# Mutating a nanobody against a Geminicoccus TusA family protein

The starting design is a nanobody (VHH) that sits against a helix and a strand of its target, a TusA family sulfurtransferase from Geminicoccus. All structures and binding outcomes here are predictions rather than measurements.

Target sequence: MSDRRYDVLVDARGLACPMPLVKARQALMVMDPGATVCILATDPAAPGDFEEFVEISGHALERSDREKDVFLIVLRKKG

Starting nanobody: QVQLQESGGGLVQAGGSLRLSCAASEHTFSRYAAGWFRQAPGKEREFVAAINASGDSTYYADSVKGRFTISRDNAKRTQYLQMSSLKPEDTAVYYCAAWGLERRGGVLELNMYWGQGTQVTVSS

In silico complex, binder last:
């Protein structure tokens, strides 16, 4: 709780590809430039999907961690 | 909870036009971005178009740019997708969506709502 380092939360646990990325894209659309979004995902494909996404989109991948069975991915919106 | 209902789908010849409508159950719809996704058989759901809450900014997938136009009427709690120059590859179930950020404690959280879908079939 004291270690919160993101502005927006997208909970995509239990969702299969491509839904974690779909939800993240929709959040990014309504976020301010420079803001951060944390995506929680359980699909094993999610970390790779987000690595590929940031290379194409220009957003920054600031964190890609795993805590037990949950992936924690933090993106920063470009601009 | 926002409920969304699509209408206007159907069968149309290639080169034709259709107008999809999406009605929302709640006045809070005007505070959300809105959009359309589509899913063809055997394919993943893909983004089609979006419009911000005020209606000032629109966004389109490359495959539909110049052919589709998204708009909204917040007083009627409705968004629209005008589809023109339709092609057989536009055949899909079209889903209305609405989304926004809501504060929950010290962080914003994405809320996203979907309709049930309306079939669009474009024959050659």
């Amino acid at each position: 709780m004291s270690d919160r380092r993101y502005d927006v939360l997208v909970d995509a646990r239990g969702l299969a590809c491509p839904m974690p990325l779909v939800k993240a894209r929709q959040a990014l659309m309504v976020m301010d430039p420079g803001a951060t979004v944390c995506i929680l995902a359980t699909d094993p494909a999610a970390p790779g999907d987000f690595e590929e996404f940031v290379e194409i989109s220009g957003h920054a991948l600031e964190r890609s961690d795993r805590e037990k069975d949950v992936f924690l991915i933090v993106l920063r919106k470009k601009g | 909870q926002v409920q969304l209902q699509e209408s206007g789908g159907g069968l149309v010849q290639a080169g034709g036009s259709l107008r999809l409508s999406c009605a929302a159950s709640e006045h809070t719809f005007s505070r959300y971005a809105a959009g359309w996704f589509r899913q063809a058989p055997g394919k993943e759901r893909e983004f089609v178009a979006a419009i911000n809450a005020s209606g000032d900014s629109t966004y389109y997938a490359d495959s539909v740019k110049g052919r589709f136009t998204i708009s909204r009427d917040n007083a009627k709690r409705t968004q629209y997708l005008q589809m023109s120059s339709l092609k057989p590859e536009d055949t899909a179930v079209y889903y209305c969506a609405a989304w926004g950020l809501e504060r929950r404690g010290g962080v914003l959280e994405l809320n996203m709502y979907w309709g049930q879908g309306t079939q669009v079939t474009v024959s050659s």

Numbering is sequential along each chain, not by an antibody scheme. In CDR3, Leu108 and Leu110 form backbone hydrogen bonds with target Asp7 and Leu9, while Trp99 lies against the helix at Gln26, Met29 and Val30. CDR2 meets target Met29, and framework Phe37 and Trp114 meet target Val22.

Each trial mutates the template, meaning the best design so far.

## Trial 1: Leu108Arg

Leu108 rests against target Val8 and bonds through its backbone to Asp7 and Leu9. Arginine is neither favored nor disfavored by the calculation, so leucine stays. The Val8 contact goes but the hydrogen bonds survive, suggesting that the backbone matters most here.

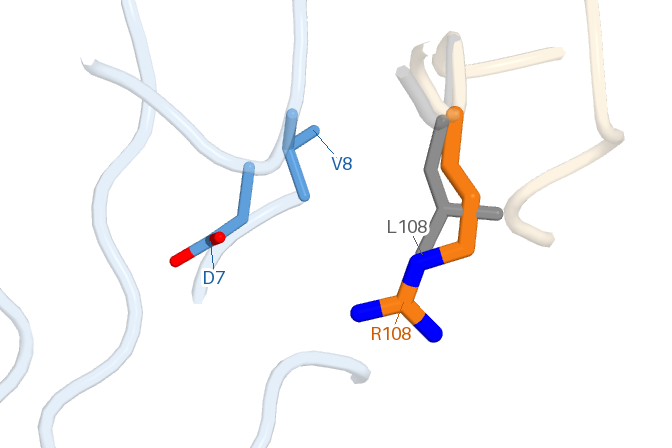
Leu108Arg near target Asp7 and Val8, with the old side chain gray, the new one orange and target residues blue. Each close-up shows one of several predicted models, with close polar atoms joined by dashes; only those that persist from model to model count as bonds in the text.

## Trial 2: Gly106Glu

Gly106, in CDR3, only grazes target Arg4. The calculation favors glutamate, which joins the template. It too only grazes Arg4, while binder Val107 leaves target Val8 and binder Glu109 sits near the like-charged target Asp11. Loose attraction to Arg4 might help, but the contacts give no clear explanation.

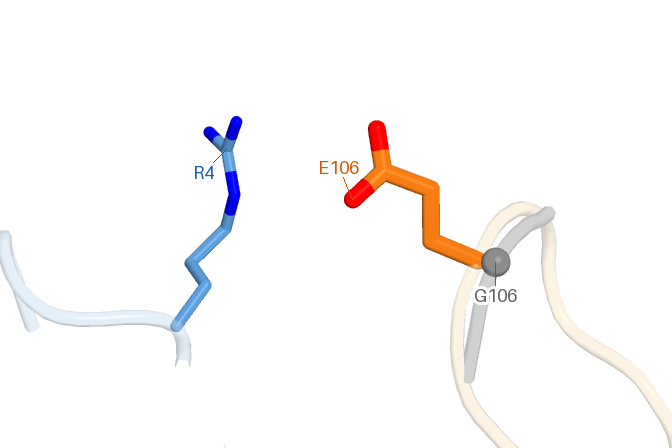
Gly106Glu beside target Arg4.

## Trial 3: Trp99Asn

Trp99 covers target Gln26, Met29 and Val30 and hydrogen-bonds to the Gln26 backbone. Asparagine is strongly disfavored. It touches only Gln26, without that bond, and framework contacts with target Pro18 and Met19 disappear. A new bond from binder Tyr59 to Gln26 apparently cannot make up for losing the large ring.

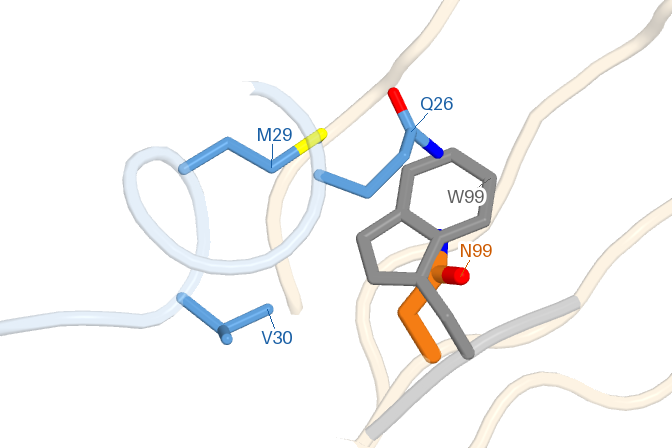
Trp99Asn with target Gln26, Met29 and Val30.

## Trial 4: Leu110Tyr

Leu110 bonds to the target Leu9 backbone and nestles among strand residue Val10 and helix residues Lys23 and Ala27. The calculation strongly disfavors tyrosine. It keeps these contacts and adds Gln26, but binder Glu109 loses target Leu9 and binder Trp114 loses target Val22. The ring may be too bulky for the space between strand and helix.

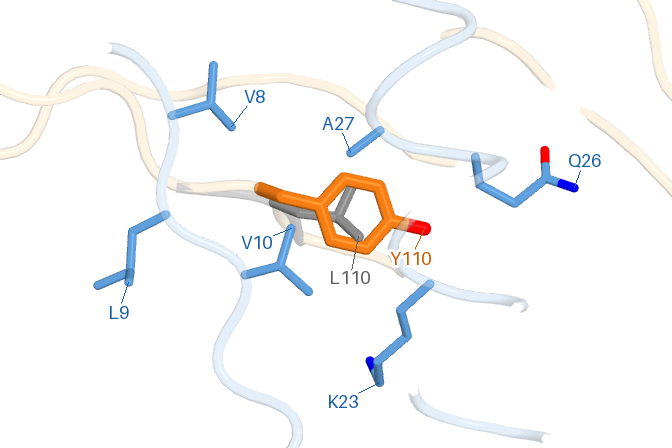
Leu110Tyr among target Val8, Leu9, Val10, Lys23, Gln26 and Ala27.

## Trial 5: Trp99Leu

This mutation replaces the indole that spans target Gln26, Met29 and Val30 and bonds to the helix backbone. Leucine is heavily disfavored, and the nanobody cannot be placed reliably. With no contacts to interpret, we can only infer that a smaller hydrophobic side chain is not enough.

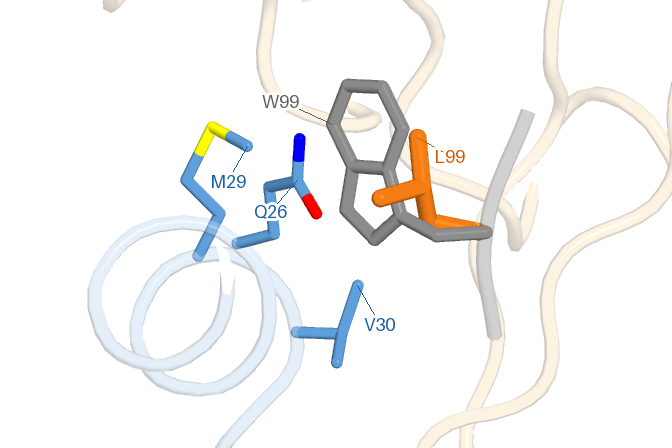
Trp99Leu shown with target Gln26, Met29 and Val30.

## Trial 6: Ile51Trp

Ile51, in CDR2, brushes target Met29. Tryptophan is disfavored by a wide margin and makes no consistent target contact. The interface does not explain this, but the position usually faces a nanobody's core, where a large ring could distort CDR2.

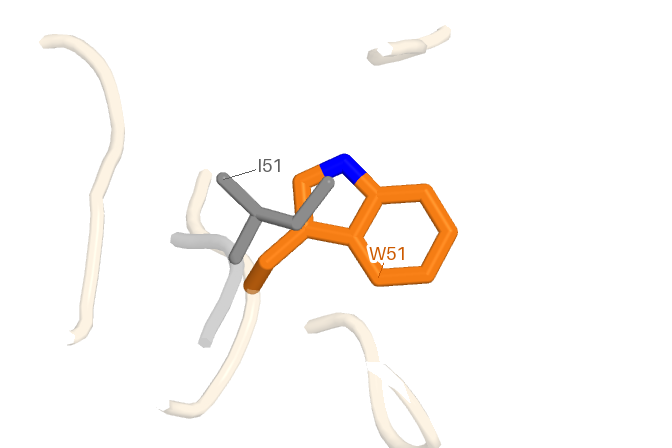
Ile51Trp, with no target residue close enough to draw.

## Trial 7: Leu101Phe

Leu101, in CDR3, bridges target Val8 and Val30. The calculation disfavors phenylalanine, even though it keeps both and also reaches Ala27 and Met31. The added contacts do not account for the result; perhaps the rigid ring fits this hydrophobic patch less comfortably.

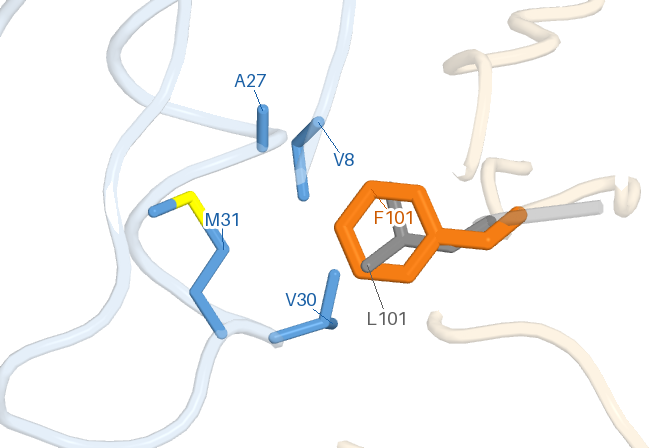
Leu101Phe against target Val8, Ala27, Val30 and Met31.

## Trial 8: Asn111Gly

Asn111, in CDR3, has no lasting contact with the target. Glycine is favored and is carried forward. It makes no steady contact either, but binder Leu101 gains target Met31 while binder Trp114 loses target Val22. The benefit is presumably indirect, with glycine allowing a backbone shape that suits the loop.

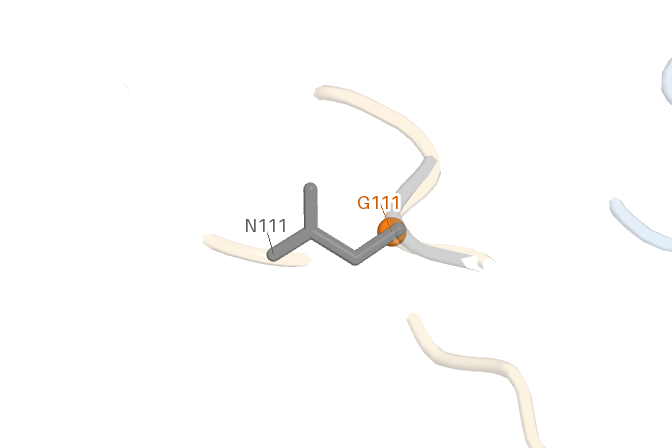
Asn111Gly, with no target residue within drawing range.

## Trial 9: Trp99Phe

In the current template, Trp99 touches target Gln26 and Val30 and still bonds to the Gln26 backbone. Phenylalanine is disfavored by the calculation. It covers Gln26, Met29 and Val30 but has no NH to donate the hydrogen bond. Together with the asparagine and leucine results, this suggests that both the aromatic surface and the bond contribute.

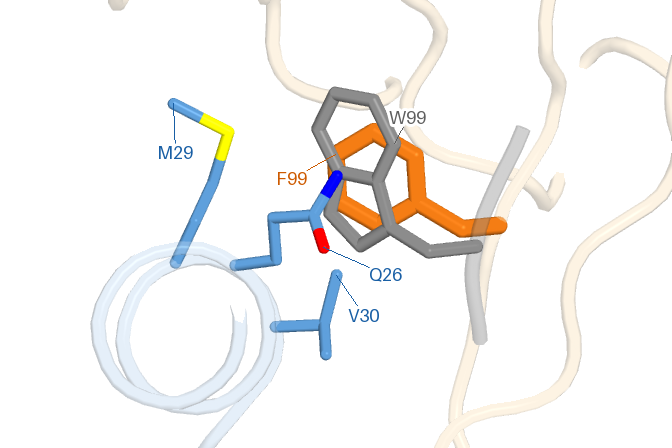
Trp99Phe with target Gln26, Met29 and Val30.

## Trial 10: Leu110Lys

Leu110 now lies against target Lys23, Gln26 and Ala27. The calculation strongly disfavors lysine. It hydrogen-bonds to Gln26 but loses Ala27 and brings a positive charge close to Lys23. Repulsion and poorer hydrophobic packing are the likely costs.

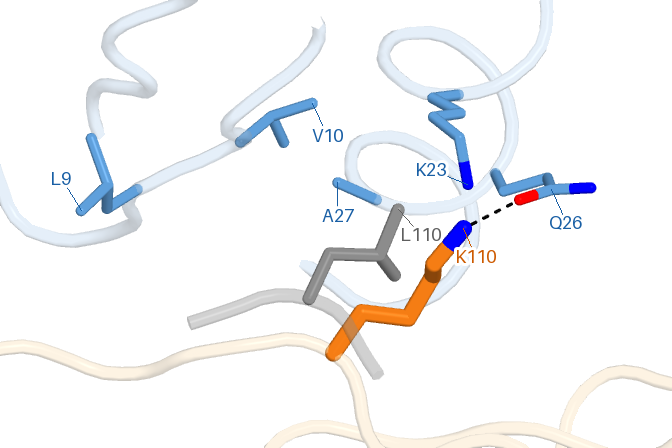
Leu110Lys among target Leu9, Val10, Lys23, Gln26 and Ala27.

## Trial 11: Leu101Ser

Leu101 contacts target Val8, Val30 and Met31 in this template. Serine is sharply disfavored. It only skims Val30, and binder Trp99 loses its own contact with that residue. A small polar side chain probably leaves the hydrophobic patch unfilled.

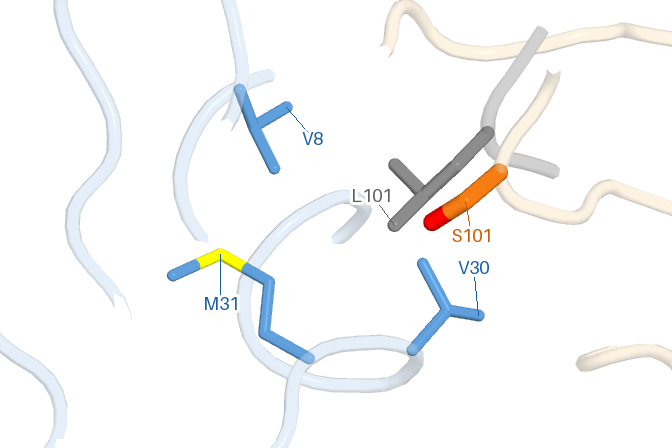
Leu101Ser near target Val8, Val30 and Met31.

## Trial 12: Ile51Gln

Ile51 makes only glancing contact with target Met29. The calculation is indifferent to glutamine, and the template is unchanged. Gln51 is just as peripheral, though binder Trp114 regains target Val22. The position seems to accept a flexible polar side chain more readily than tryptophan's bulk.

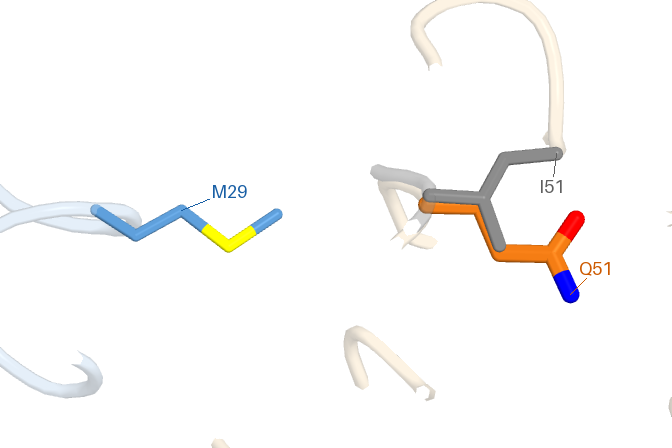
Ile51Gln near target Met29.

## Trial 13: Tyr59Trp

Tyr59, in CDR2, leans on target Met29. Tryptophan comes out about even, so tyrosine stays. The Met29 contact persists, while binder Trp114 gains target Val22 and binder Leu101 loses target Met31. Either ring appears able to cover the methionine.

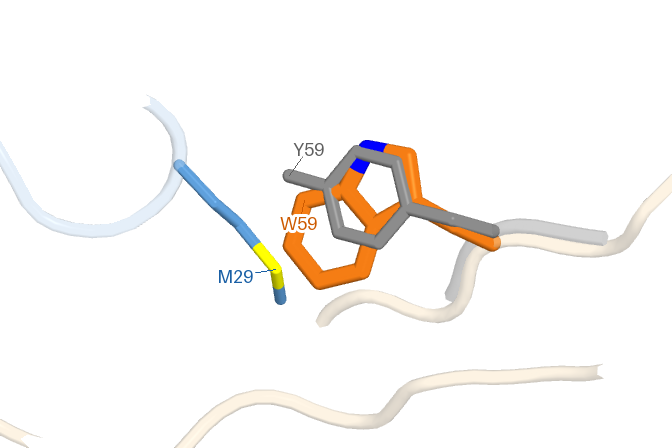
Tyr59Trp against target Met29.

## Trial 14: Asn52Leu

Asn52, also in CDR2, sits at the fringe of target Met29. Leucine is strongly disfavored by the calculation. It presses against Gln26 and Met29, and the nanobody shifts. Binder Arg31 and Ala33 now reach Gln26, but Ala50 loses Met29, and Trp99 loses both its hydrogen bond and Val30. The new packing seems to come at the expense of a better arrangement.

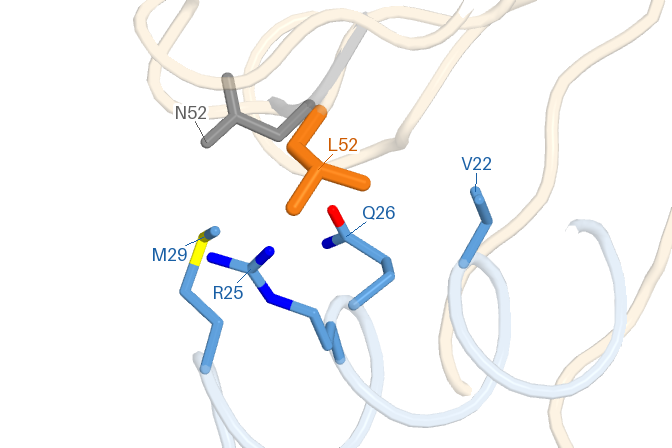
Asn52Leu with target Val22, Arg25, Gln26 and Met29, with the old binder laid onto the new pose.

## Trial 15: Met112Asp

Met112, in CDR3, rests against target Gln26. The calculation favors aspartate, and it enters the template. Asp112 contacts target Lys23 instead and forms a salt bridge with it, while binder Trp114 recovers target Val22. Pairing with the lysine's positive charge is the likely benefit.

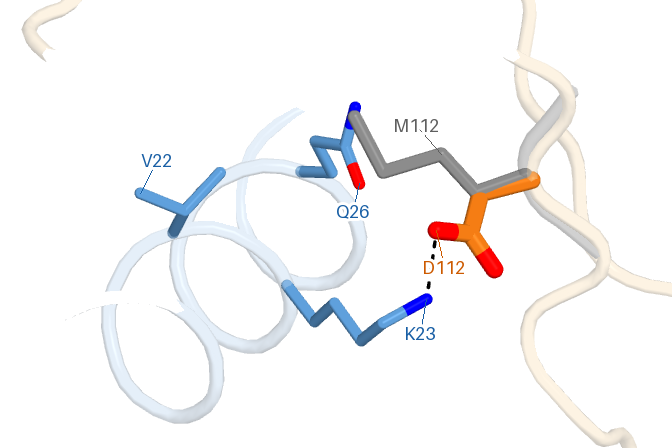
Met112Asp with target Val22, Lys23 and Gln26.

## Trial 16: Ala50Ser

Ala50, in CDR2, touches target Met29. Serine makes little difference to the calculation, so alanine stays. Ser50 barely reaches Met29 and binder Tyr59 loses it, but binder Phe47 picks up the contact, which may compensate.

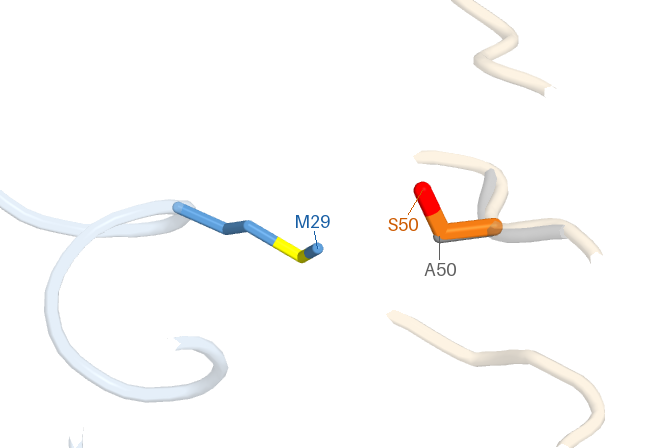
Ala50Ser beside target Met29.

## The resulting design

The best design is Gly106Glu/Asn111Gly/Met112Asp. The calculation strongly favors it over the start and models its interface with confidence.

Final nanobody: QVQLQESGGGLVQAGGSLRLSCAASEHTFSRYAAGWFRQAPGKEREFVAAINASGDSTYYADSVKGRFTISRDNAKRTQYLQMSSLKPEDTAVYYCAAWGLERRGEVLELGDYWGQGTQVTVSS

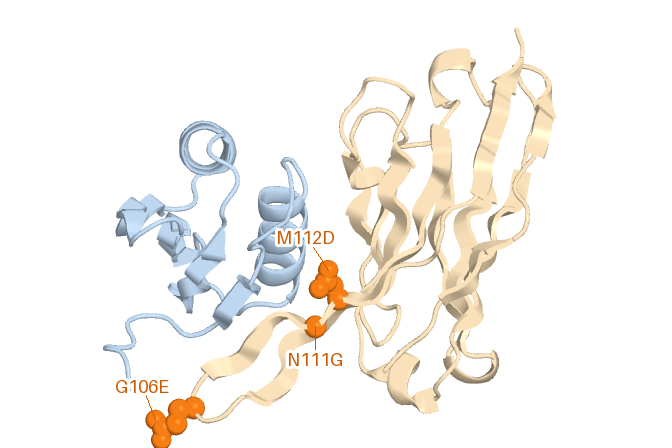
The final complex, with the target pale blue, the binder pale orange and side chains that differ from the start as orange spheres.

## What this target wants from a binder

The predictions favor a CDR3 that pairs its backbone with target Asp7 and Leu9 and covers the neighboring helix with well-fitted hydrophobic side chains. Binder position 99 prefers tryptophan, which offers both a broad ring and a hydrogen bond to the Gln26 backbone. Leucine is preferred at 101, over target Val8, Val30 and Met31, and at 110, among target Val10, Lys23 and Ala27. At both, the aromatic and polar replacements tried are disfavored.

Around that core, the predictions favor aspartate at 112 to pair with target Lys23. They also favor glutamate at 106, near target Arg4, and glycine at 111, for less certain reasons. Position 108 tolerates arginine, 59 takes tyrosine or tryptophan, and 50 takes alanine or serine.

The changes to avoid, by these predictions, are shrinking binder Trp99, placing a positive charge at 110 beside target Lys23, and putting tryptophan at 51 or leucine at 52. Extra contact alone is a poor guide, since several mutations that touch more of the target are disfavored.